The target is an HxlR-type helix-turn-helix domain protein from Bacilli. Its binding site in this study was a helical surface mixing hydrophobic and charged side chains, and the binder was a 120-residue nanobody. Every structure and outcome here was computed, and none was checked by experiment.

Target sequence: MKELTIADTENFEIQSCRIEDGLEVLSGKWKLKILMQIFKNPTIRFSVLQKAIPGITQKMLTKNLRELEAEELIERRVYPTIPPKVEYALTEHGKELAPILDQLHYFGLKHRSYLEQKVNQKNG

Starting nanobody: QVQLVESGGGLVQAGGSLRLSCAASGSDSYIYPMGWYRQAPGKQREVVATSGWFGGTNYADSVKGRFTISRDNDKNTVDLQMNNLKPEDTADYYCRAEAYSPRSGVSAYWGQGTQVTVSS

Predicted starting complex, target first:
Amino acid sequence: MKELTIADTENFEIQSCRIEDGLEVLSGKWKLKILMQIFKNPTIRFSVLQKAIPGITQKMLTKNLRELEAEELIERRVYPTIPPKVEYALTEHGKELAPILDQLHYFGLKHRSYLEQKVNQKNG
Amino acid sequence: QVQLVESGGGLVQAGGSLRLSCAASGSDSYIYPMGWYRQAPGKQREVVATSGWFGGTNYADSVKGRFTISRDNDKNTVDLQMNNLKPEDTADYYCRAEAYSPRSGVSAYWGQGTQVTVSS
Repeated sequence: MKELTIADTENFEIQSCRIEDGLEVLSGKWKLKILMQIFKNPTIRFSVLQKAIPGITQKMLTKNLRELEAEELIERRVYPTIPPKVEYALTEHGKELAPILDQLHYFGLKHRSYLEQKVNQKNG
Repeated sequence: QVQLVESGGGLVQAGGSLRLSCAASGSDSYIYPMGWYRQAPGKQREVVATSGWFGGTNYADSVKGRFTISRDNDKNTVDLQMNNLKPEDTADYYCRAEAYSPRSGVSAYWGQGTQVTVSS
């Protein structure tokens, strides 16, 4: 709503955070789950992807695939067979997510361990 | 508790190939990352290659282009394909994993090692 001038930005730390730009590509209920499946199966058909993600509708999968493609994280591959074969794969740019996701996964394991040991103590 | 079992070591002539395999068991734990380390006689243990859950890989400079690490998350295995072996690759090779357990948190685990000997 309010626009900040260059002078206002210099009086405060950077108004926007580039971490948010990175997180946006993983935002929403479905994008991370879709990316995880494509990382697991490097060339995957739409129907297999939908089956692998419980609760996702065809409409939601289509929408999220289009968004990931628009960000150039995945590509849609169409093979000239009869009927046409359509698969999804990571782009070279999308593959740059791998080490980032690896670190998030590792932190997630550590964080879960921390919370479980602290909160859900058992007699014994 | 995680147990790591290595296999695939042996004697091979220079220029040859070997494939090492490591399987993790005891799997009420999440296992990440996995990798291969080696220790030559009289030297310190060094990283050879590591593989993350999403396929991030890292290699020691001395093995790049010759060794390929691969991981199967469903089986909790990590393999090391070693091509164009050199006498300098002679070492004990160890599998290492980090695993989460509710009892112990995140811990590192080592296999017992497998010997690779490359003859000139």

Residues are numbered sequentially along each chain, not by an antibody scheme. At the start, the nanobody's CDR2 placed Phe54 among target Met36, Phe39, Ala98, Leu101, Asp102 and His105. CDR1 lay against the helix running from Asp102 to Leu109, and CDR3 reached along it to Glu116. Each round changed the template, meaning the best design so far, and was compared with it. Changes always refer to nanobody positions.

## Round 1: CDR3

E98I+G105H was predicted to diminish binding sharply. Glu98 had packed against target Tyr106 and hydrogen-bonded to it, while Gly105 only grazed target Ser113 and Gln117. Isoleucine cannot make that side-chain bond, and histidine needs more room than glycine. The variant could not be placed reliably, so either explanation remained an inference.

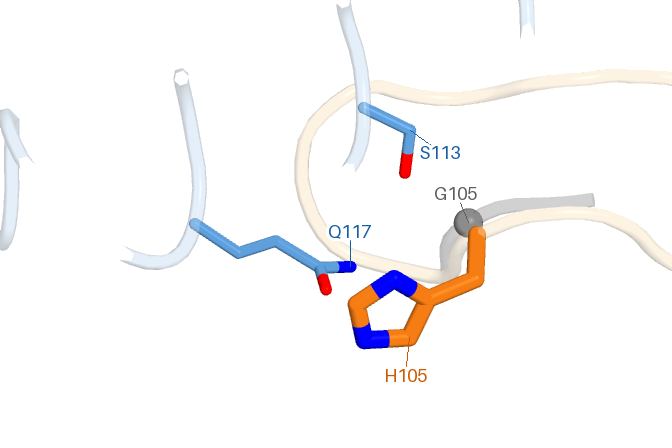
G105H overlaid on the earlier pose near target Ser113 and Gln117, with the old side chain gray, the new one orange and target residues blue. Dashes in these pictures mark polar contacts in a single prediction; the discussion ignores those that don't recur across predictions.

## Round 2: CDR1 and CDR3

With Y30F+Y100K, predicted affinity fell. Tyr30 had rested on target Leu109. Tyr100 had covered target Leu109, Arg112 and Ser113 and hydrogen-bonded to Glu116. Lysine might pair with a glutamate, but it lacks a broad ring and could be repelled by Arg112. No dependable pose emerged to test that idea.

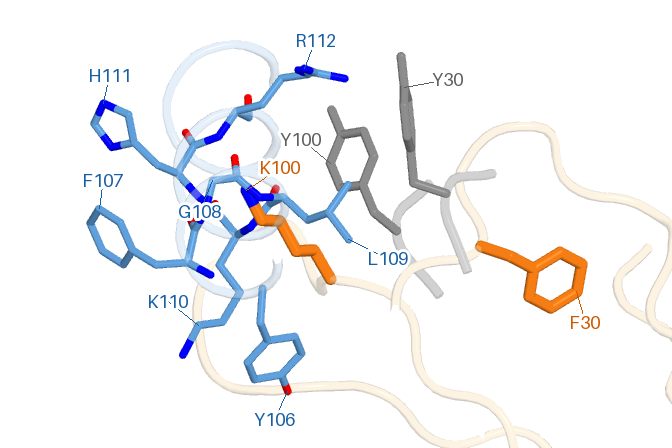
Y30F+Y100K overlaid on the earlier pose, beside target residues Tyr106 through Arg112.

## Round 3: CDR1 and CDR2

Predicted binding was greatly reduced by Y30W+G55P. Tryptophan enlarged the side chain that had met target Leu109, and proline restricted the backbone where Gly55 had skimmed target Asp102. Crowding and loop strain were both plausible, but the binding arrangement was too uncertain to distinguish them.

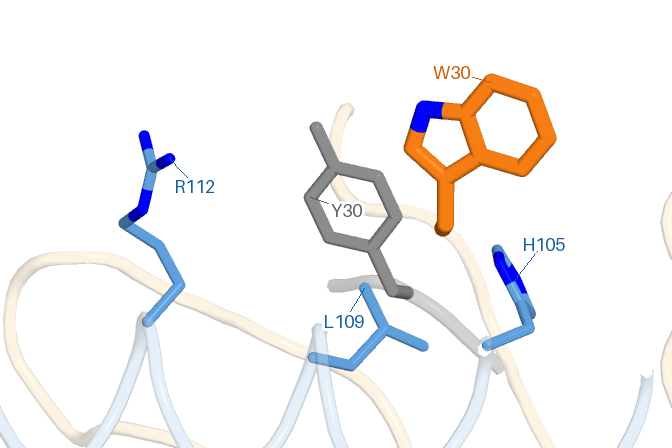
Y30W with target His105, Leu109 and Arg112.

## Round 4: CDR1 and CDR2

Y32R+F54Q caused a steep fall in predicted affinity. Tyr32 had packed on target Asp102, His105 and Tyr106 and bonded to the backbone of Asp102. Phe54 had occupied the largely hydrophobic pocket by target Met36 and Phe39. Replacing both rings with flexible polar side chains probably sacrificed packing, although no trustworthy pose was obtained.

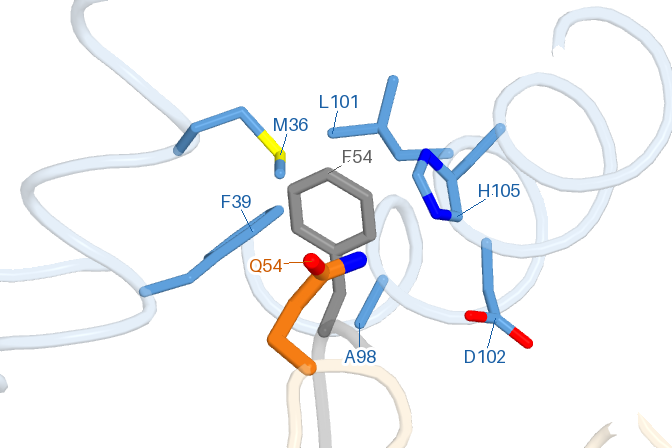
F54Q with target Met36, Phe39, Ala98, Leu101, Asp102 and His105.

## Round 5: CDR1 and CDR2

Y30I+W53F was predicted to boost binding. Ile30 kept the contact with target Leu109, showing that it did not require a ring. Phe53 retained the backbone hydrogen bond that Trp53 had made to target Asp102 and added packing on His105. Elsewhere, nanobody Val106 gained a backbone bond to target Ser113. The smaller side chains may have let the loops settle better, though neither change could take sole credit. This variant became the template.

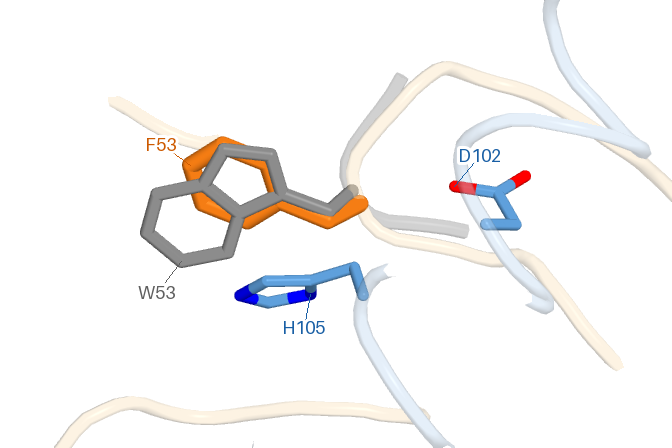
W53F with target Asp102 and His105.

## Round 6: CDR1 and CDR2

Predicted affinity rose with P33R+G56S. Gly56 had offered only a backbone bond to target Asp102. Ser56 kept it, added a side-chain bond, and packed on target Ala98, Pro99 and Asp102. A small hydroxyl is a natural partner for a carboxylate.

Arg33, however, only brushed target Tyr106, against which Pro33 had packed. Nanobody Glu98 also lost its hold on Tyr106, and Tyr32 lost its packing on target His105. The serine's gains may have outweighed these losses. Both changes were carried forward.

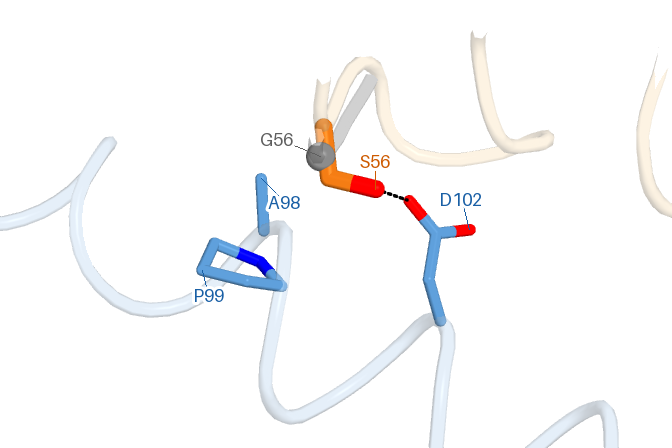
G56S with target Ala98, Pro99 and Asp102.

## Round 7: CDR3

Y100L+V106T reduced predicted binding. Leu100 packed on target Leu109 and Lys110 but gave up the tyrosine's contacts with Arg112 and Ser113 and its bond to Glu116. Thr106 made no lasting contact, whereas valine had packed on target Lys110. A shorter reach at one position and added polarity at the other probably loosened CDR3.

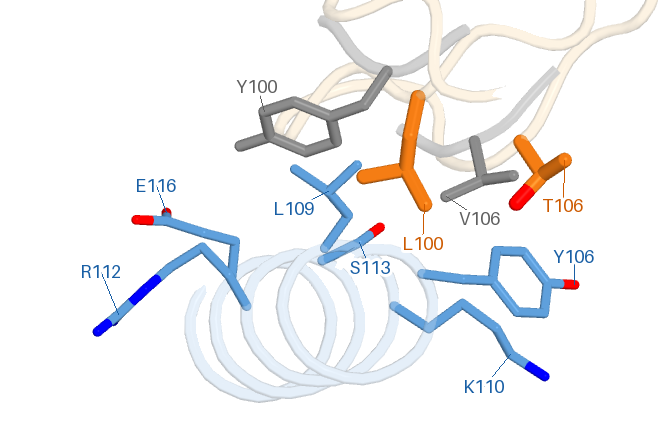
Y100L+V106T with target Tyr106, Leu109, Lys110, Arg112, Ser113 and Glu116.

## Round 8: CDR2 and CDR3

G52Y+P102K was predicted to diminish binding. Tyr52 packed on target Asp102, which glycine had scarcely reached. Nanobody Lys102, like the proline before it, stayed at the fringe of target Glu116. The contacts did not explain the decline, though a ring in place of glycine may have strained CDR2.

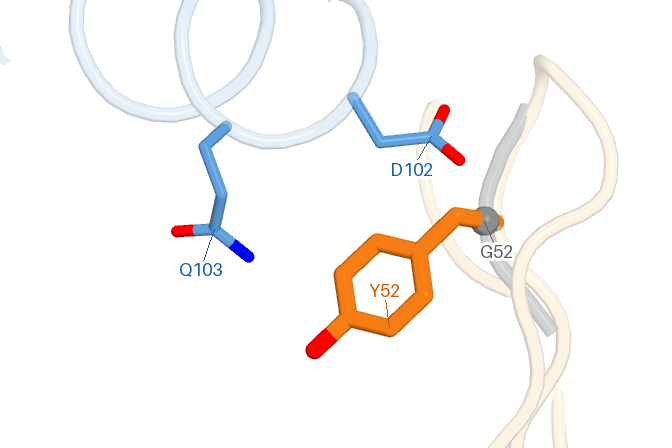
G52Y with target Asp102 and Gln103.

## Round 9: CDR2

For F53R+S56M, predicted affinity fell a long way. Arg53 kept the backbone bond to target Asp102 but lost the packing on His105. Met56 also kept its backbone bond and packed on target Pro99, Asp102 and Gln103, but lost the Ala98 contact and the serine's side-chain bond. Preserving the backbone bonds was evidently not enough.

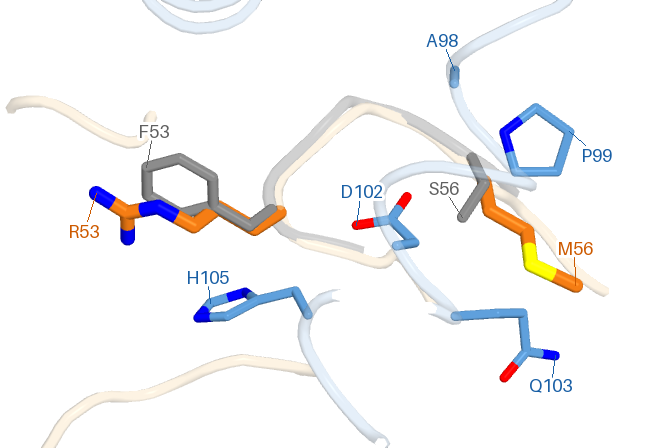
F53R+S56M with target Ala98, Pro99, Asp102, Gln103 and His105.

## Round 10: CDR2

G52R+F54I left predicted binding much reduced. Arginine put a long side chain where glycine had lain just within reach of target Asp102. Isoleucine preserved the hydrophobic character of Phe54, but its branched shape may have filled the pocket poorly. The prediction settled on no convincing pose, so the new contacts were unknown.

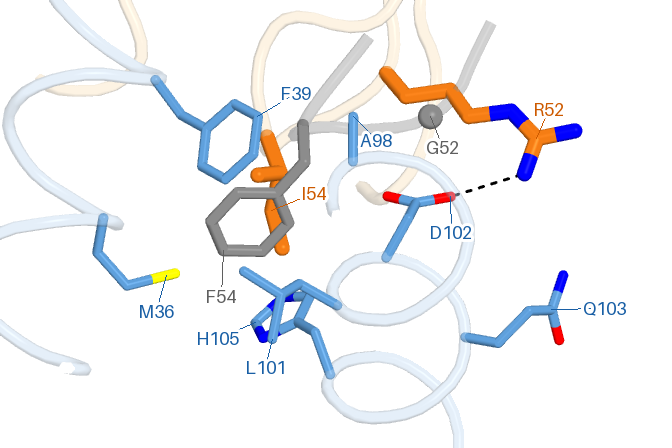
G52R+F54I with target Met36, Phe39, Ala98, Leu101, Asp102 and His105.

## Round 11: CDR2 and CDR3

Predicted binding was reduced with G55P+V106L. Leu106 added target Leu109 to the valine's contact with Lys110. Pro55 made only glancing contacts, much as glycine had, now including target Phe39. With no obvious contact lost, proline's restricted backbone and missing amide hydrogen were possible causes.

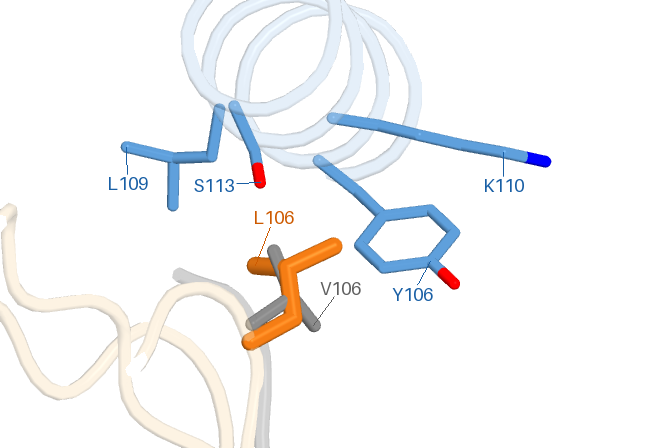
V106L with target Tyr106, Leu109, Lys110 and Ser113.

## Round 12: CDR1 and CDR3

R33G+V106L left predicted binding essentially unchanged, and the template was kept. Gly33 lost the arginine's faint contact with target Tyr106, while Leu106 packed on target Lys110 as valine had. This suggested that Arg33 contributed little and that the proline was the likelier liability in round 11, although offsetting effects could not be excluded.

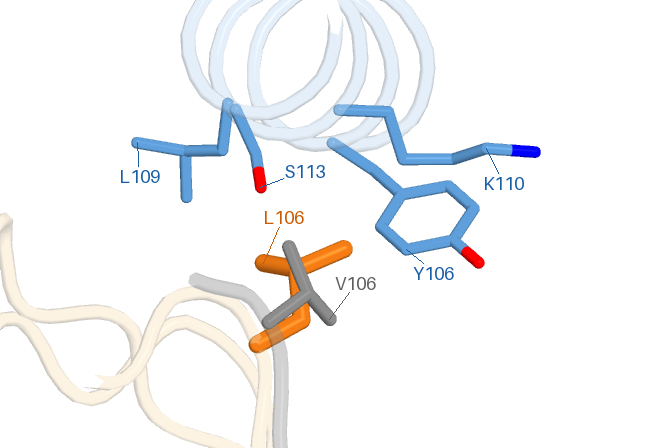
V106L with target Tyr106, Leu109, Lys110 and Ser113.

## Round 13: CDR2

Under F53Y+F54L, predicted affinity dropped. Tyr53 reproduced the phenylalanine's contacts with target Asp102 and His105. Leu54 kept the backbone bond and most of the pocket contacts but no longer reached His105. The smaller side chain may have underfilled the pocket, though a cost from the new hydroxyl on Tyr53 was also possible.

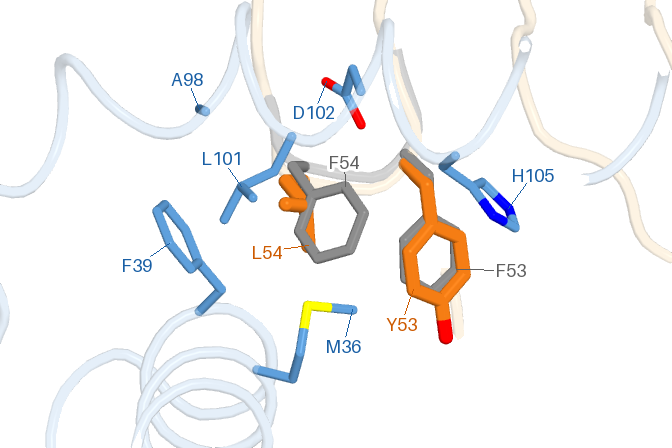
F53Y+F54L with target Met36, Phe39, Ala98, Leu101, Asp102 and His105.

## Round 14: CDR2

G52L+G55A was predicted to diminish binding severely. Leu52 packed on target Asp102, Ala55 lost the glycine's slight contact with target Ala98, and nanobody Ser56 no longer packed on target Pro99. These were modest shifts for so large a decline. Glycine allows backbone angles that other residues resist, and the loop may have depended on that freedom.

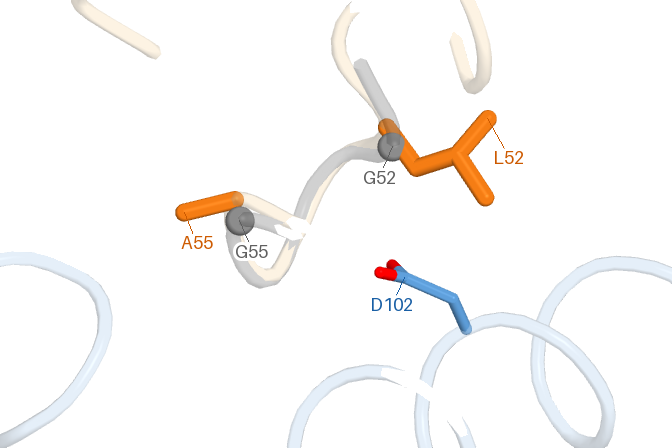
G52L+G55A with target Asp102.

## Round 15: CDR2

F54D+S56R brought a large reduction in predicted binding. Aspartate replaced the pocket-filling ring with a negative charge close to target Asp102. Arginine could in principle pair with Asp102, but it is far bulkier than the serine that had bonded there. Without a credible pose, charge burial and crowding remained conjectures.

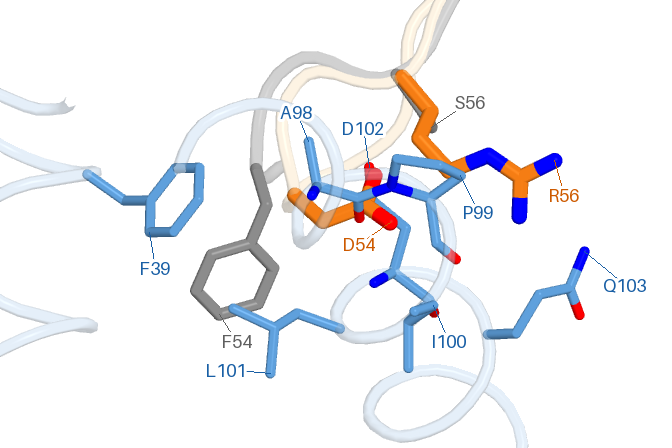
F54D+S56R overlaid on the earlier pose, near target Phe39 and Ala98 through Gln103.

## Round 16: CDR1 and CDR2

Predicted affinity fell sharply with I30P+G52E. Pro30 lost the isoleucine's packing on target Leu109. Glu52, unlike glycine, pressed against target Asp102, probably bringing like charges together. Nanobody Tyr32 and Arg33 gained packing on target His105 and Tyr106 respectively, while Tyr100 lost target Ser113. The added contacts did not make up the difference.

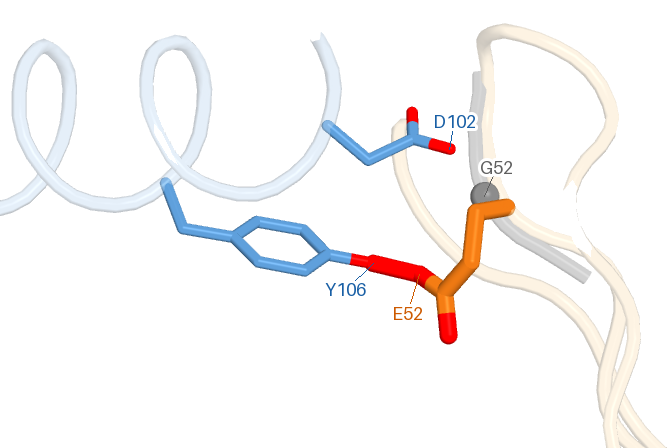
G52E with target Asp102 and Tyr106.

## Round 17: CDR3

With P102S+V106M, predicted binding was improved. Nanobody Ser102 remained as marginal to target Glu116 as proline had been. Met106 extended the valine's contact with target Lys110 to include Tyr106, Leu109 and Ser113. A long, flexible, nonpolar side chain suited this stretch of helix and probably explained the gain, although serine may also have relaxed the loop. The pair entered the template.

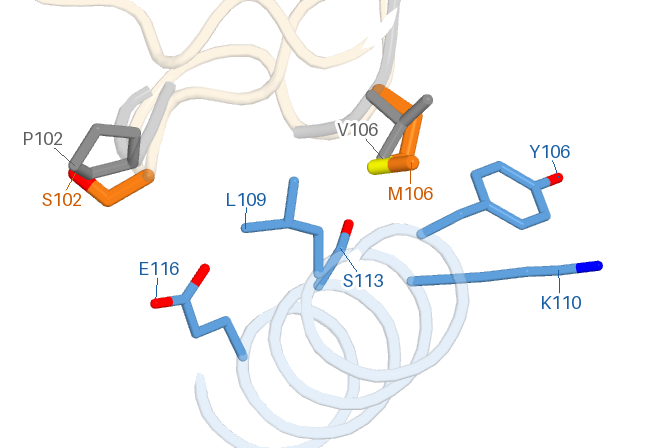
P102S+V106M with target Tyr106, Leu109, Lys110, Ser113 and Glu116.

## Round 18: CDR2 and CDR3

F54Y+Y100W lowered predicted affinity. Tyr54 stayed in the pocket but lost target Ala98, and its hydroxyl may have suited the nonpolar surroundings poorly. Trp100 still packed on target Leu109 and Arg112 and formed a hydrogen bond to Ser113. However, it lost the bonds that Tyr100 made to Arg112 and Glu116 in this template. Keeping aromatic rings had not preserved the detailed fit.

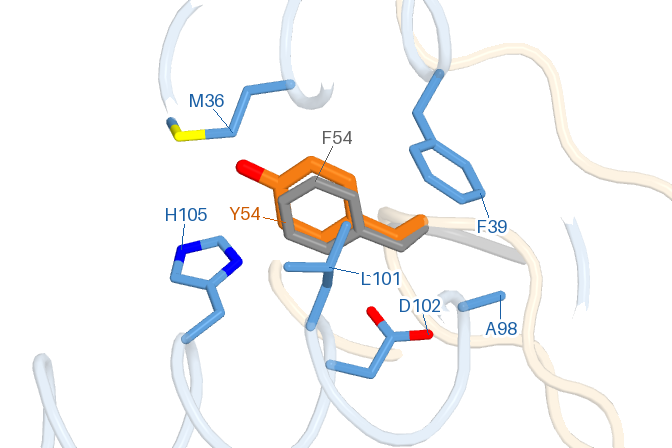
F54Y with target Met36, Phe39, Ala98, Leu101, Asp102 and His105.

## What the target wants

The best design was the round 17 template, carrying Y30I+P33R+W53F+G56S+P102S+V106M. Its predicted binding was far better than that of the starting nanobody, and its interface was modelled with moderate confidence.

Final nanobody: QVQLVESGGGLVQAGGSLRLSCAASGSDSIIYRMGWYRQAPGKQREVVATSGFFGSTNYADSVKGRFTISRDNDKNTVDLQMNNLKPEDTADYYCRAEAYSSRSGMSAYWGQGTQVTVSS

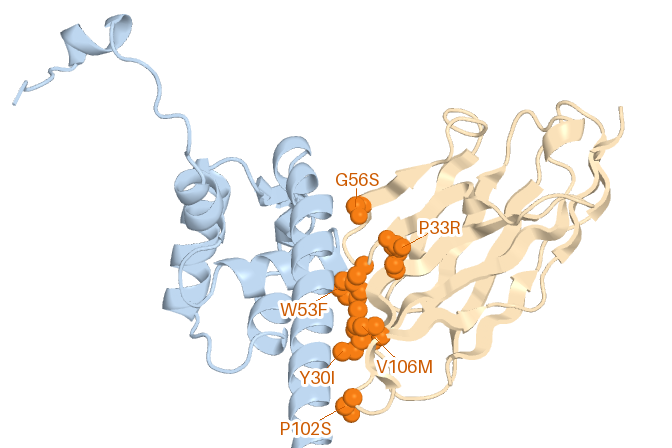
The final complex, with the target pale blue, the nanobody pale orange and side chains that differ from the start shown as orange spheres.

Because changes came in pairs, preferences at single positions remained inferences. In CDR2, the predictions favored Phe54 in the pocket formed by target Met36, Phe39, Ala98, Leu101, Asp102 and His105. Next to it, the backbone of nanobody residues 53 to 56 hydrogen-bonded to target Asp102. Phenylalanine was favored at position 53, and a small hydroxyl, from serine, at 56.

Along the helix, the predictions favored hydrophobic cover for target Leu109, supplied by nanobody Ile30, Tyr32, Tyr100 and Met106. Tyr32 also packed on target Tyr106, Met106 spanned the surface from Tyr106 to Ser113, and Tyr100 combined ring packing with bonds to target Arg112 and Glu116. Nanobody positions 33 and 102 made little direct contact.

The predictions disfavored every variant that replaced nanobody Phe54, Tyr100, Gly52 or Gly55, as well as those with long side chains at 56. Extra bulk near target Asp102 was best avoided even when it added contact. The favored binder had a compact, glycine-rich CDR2 around that aspartate, a phenylalanine in the adjacent pocket, and nonpolar side chains lying along the helix.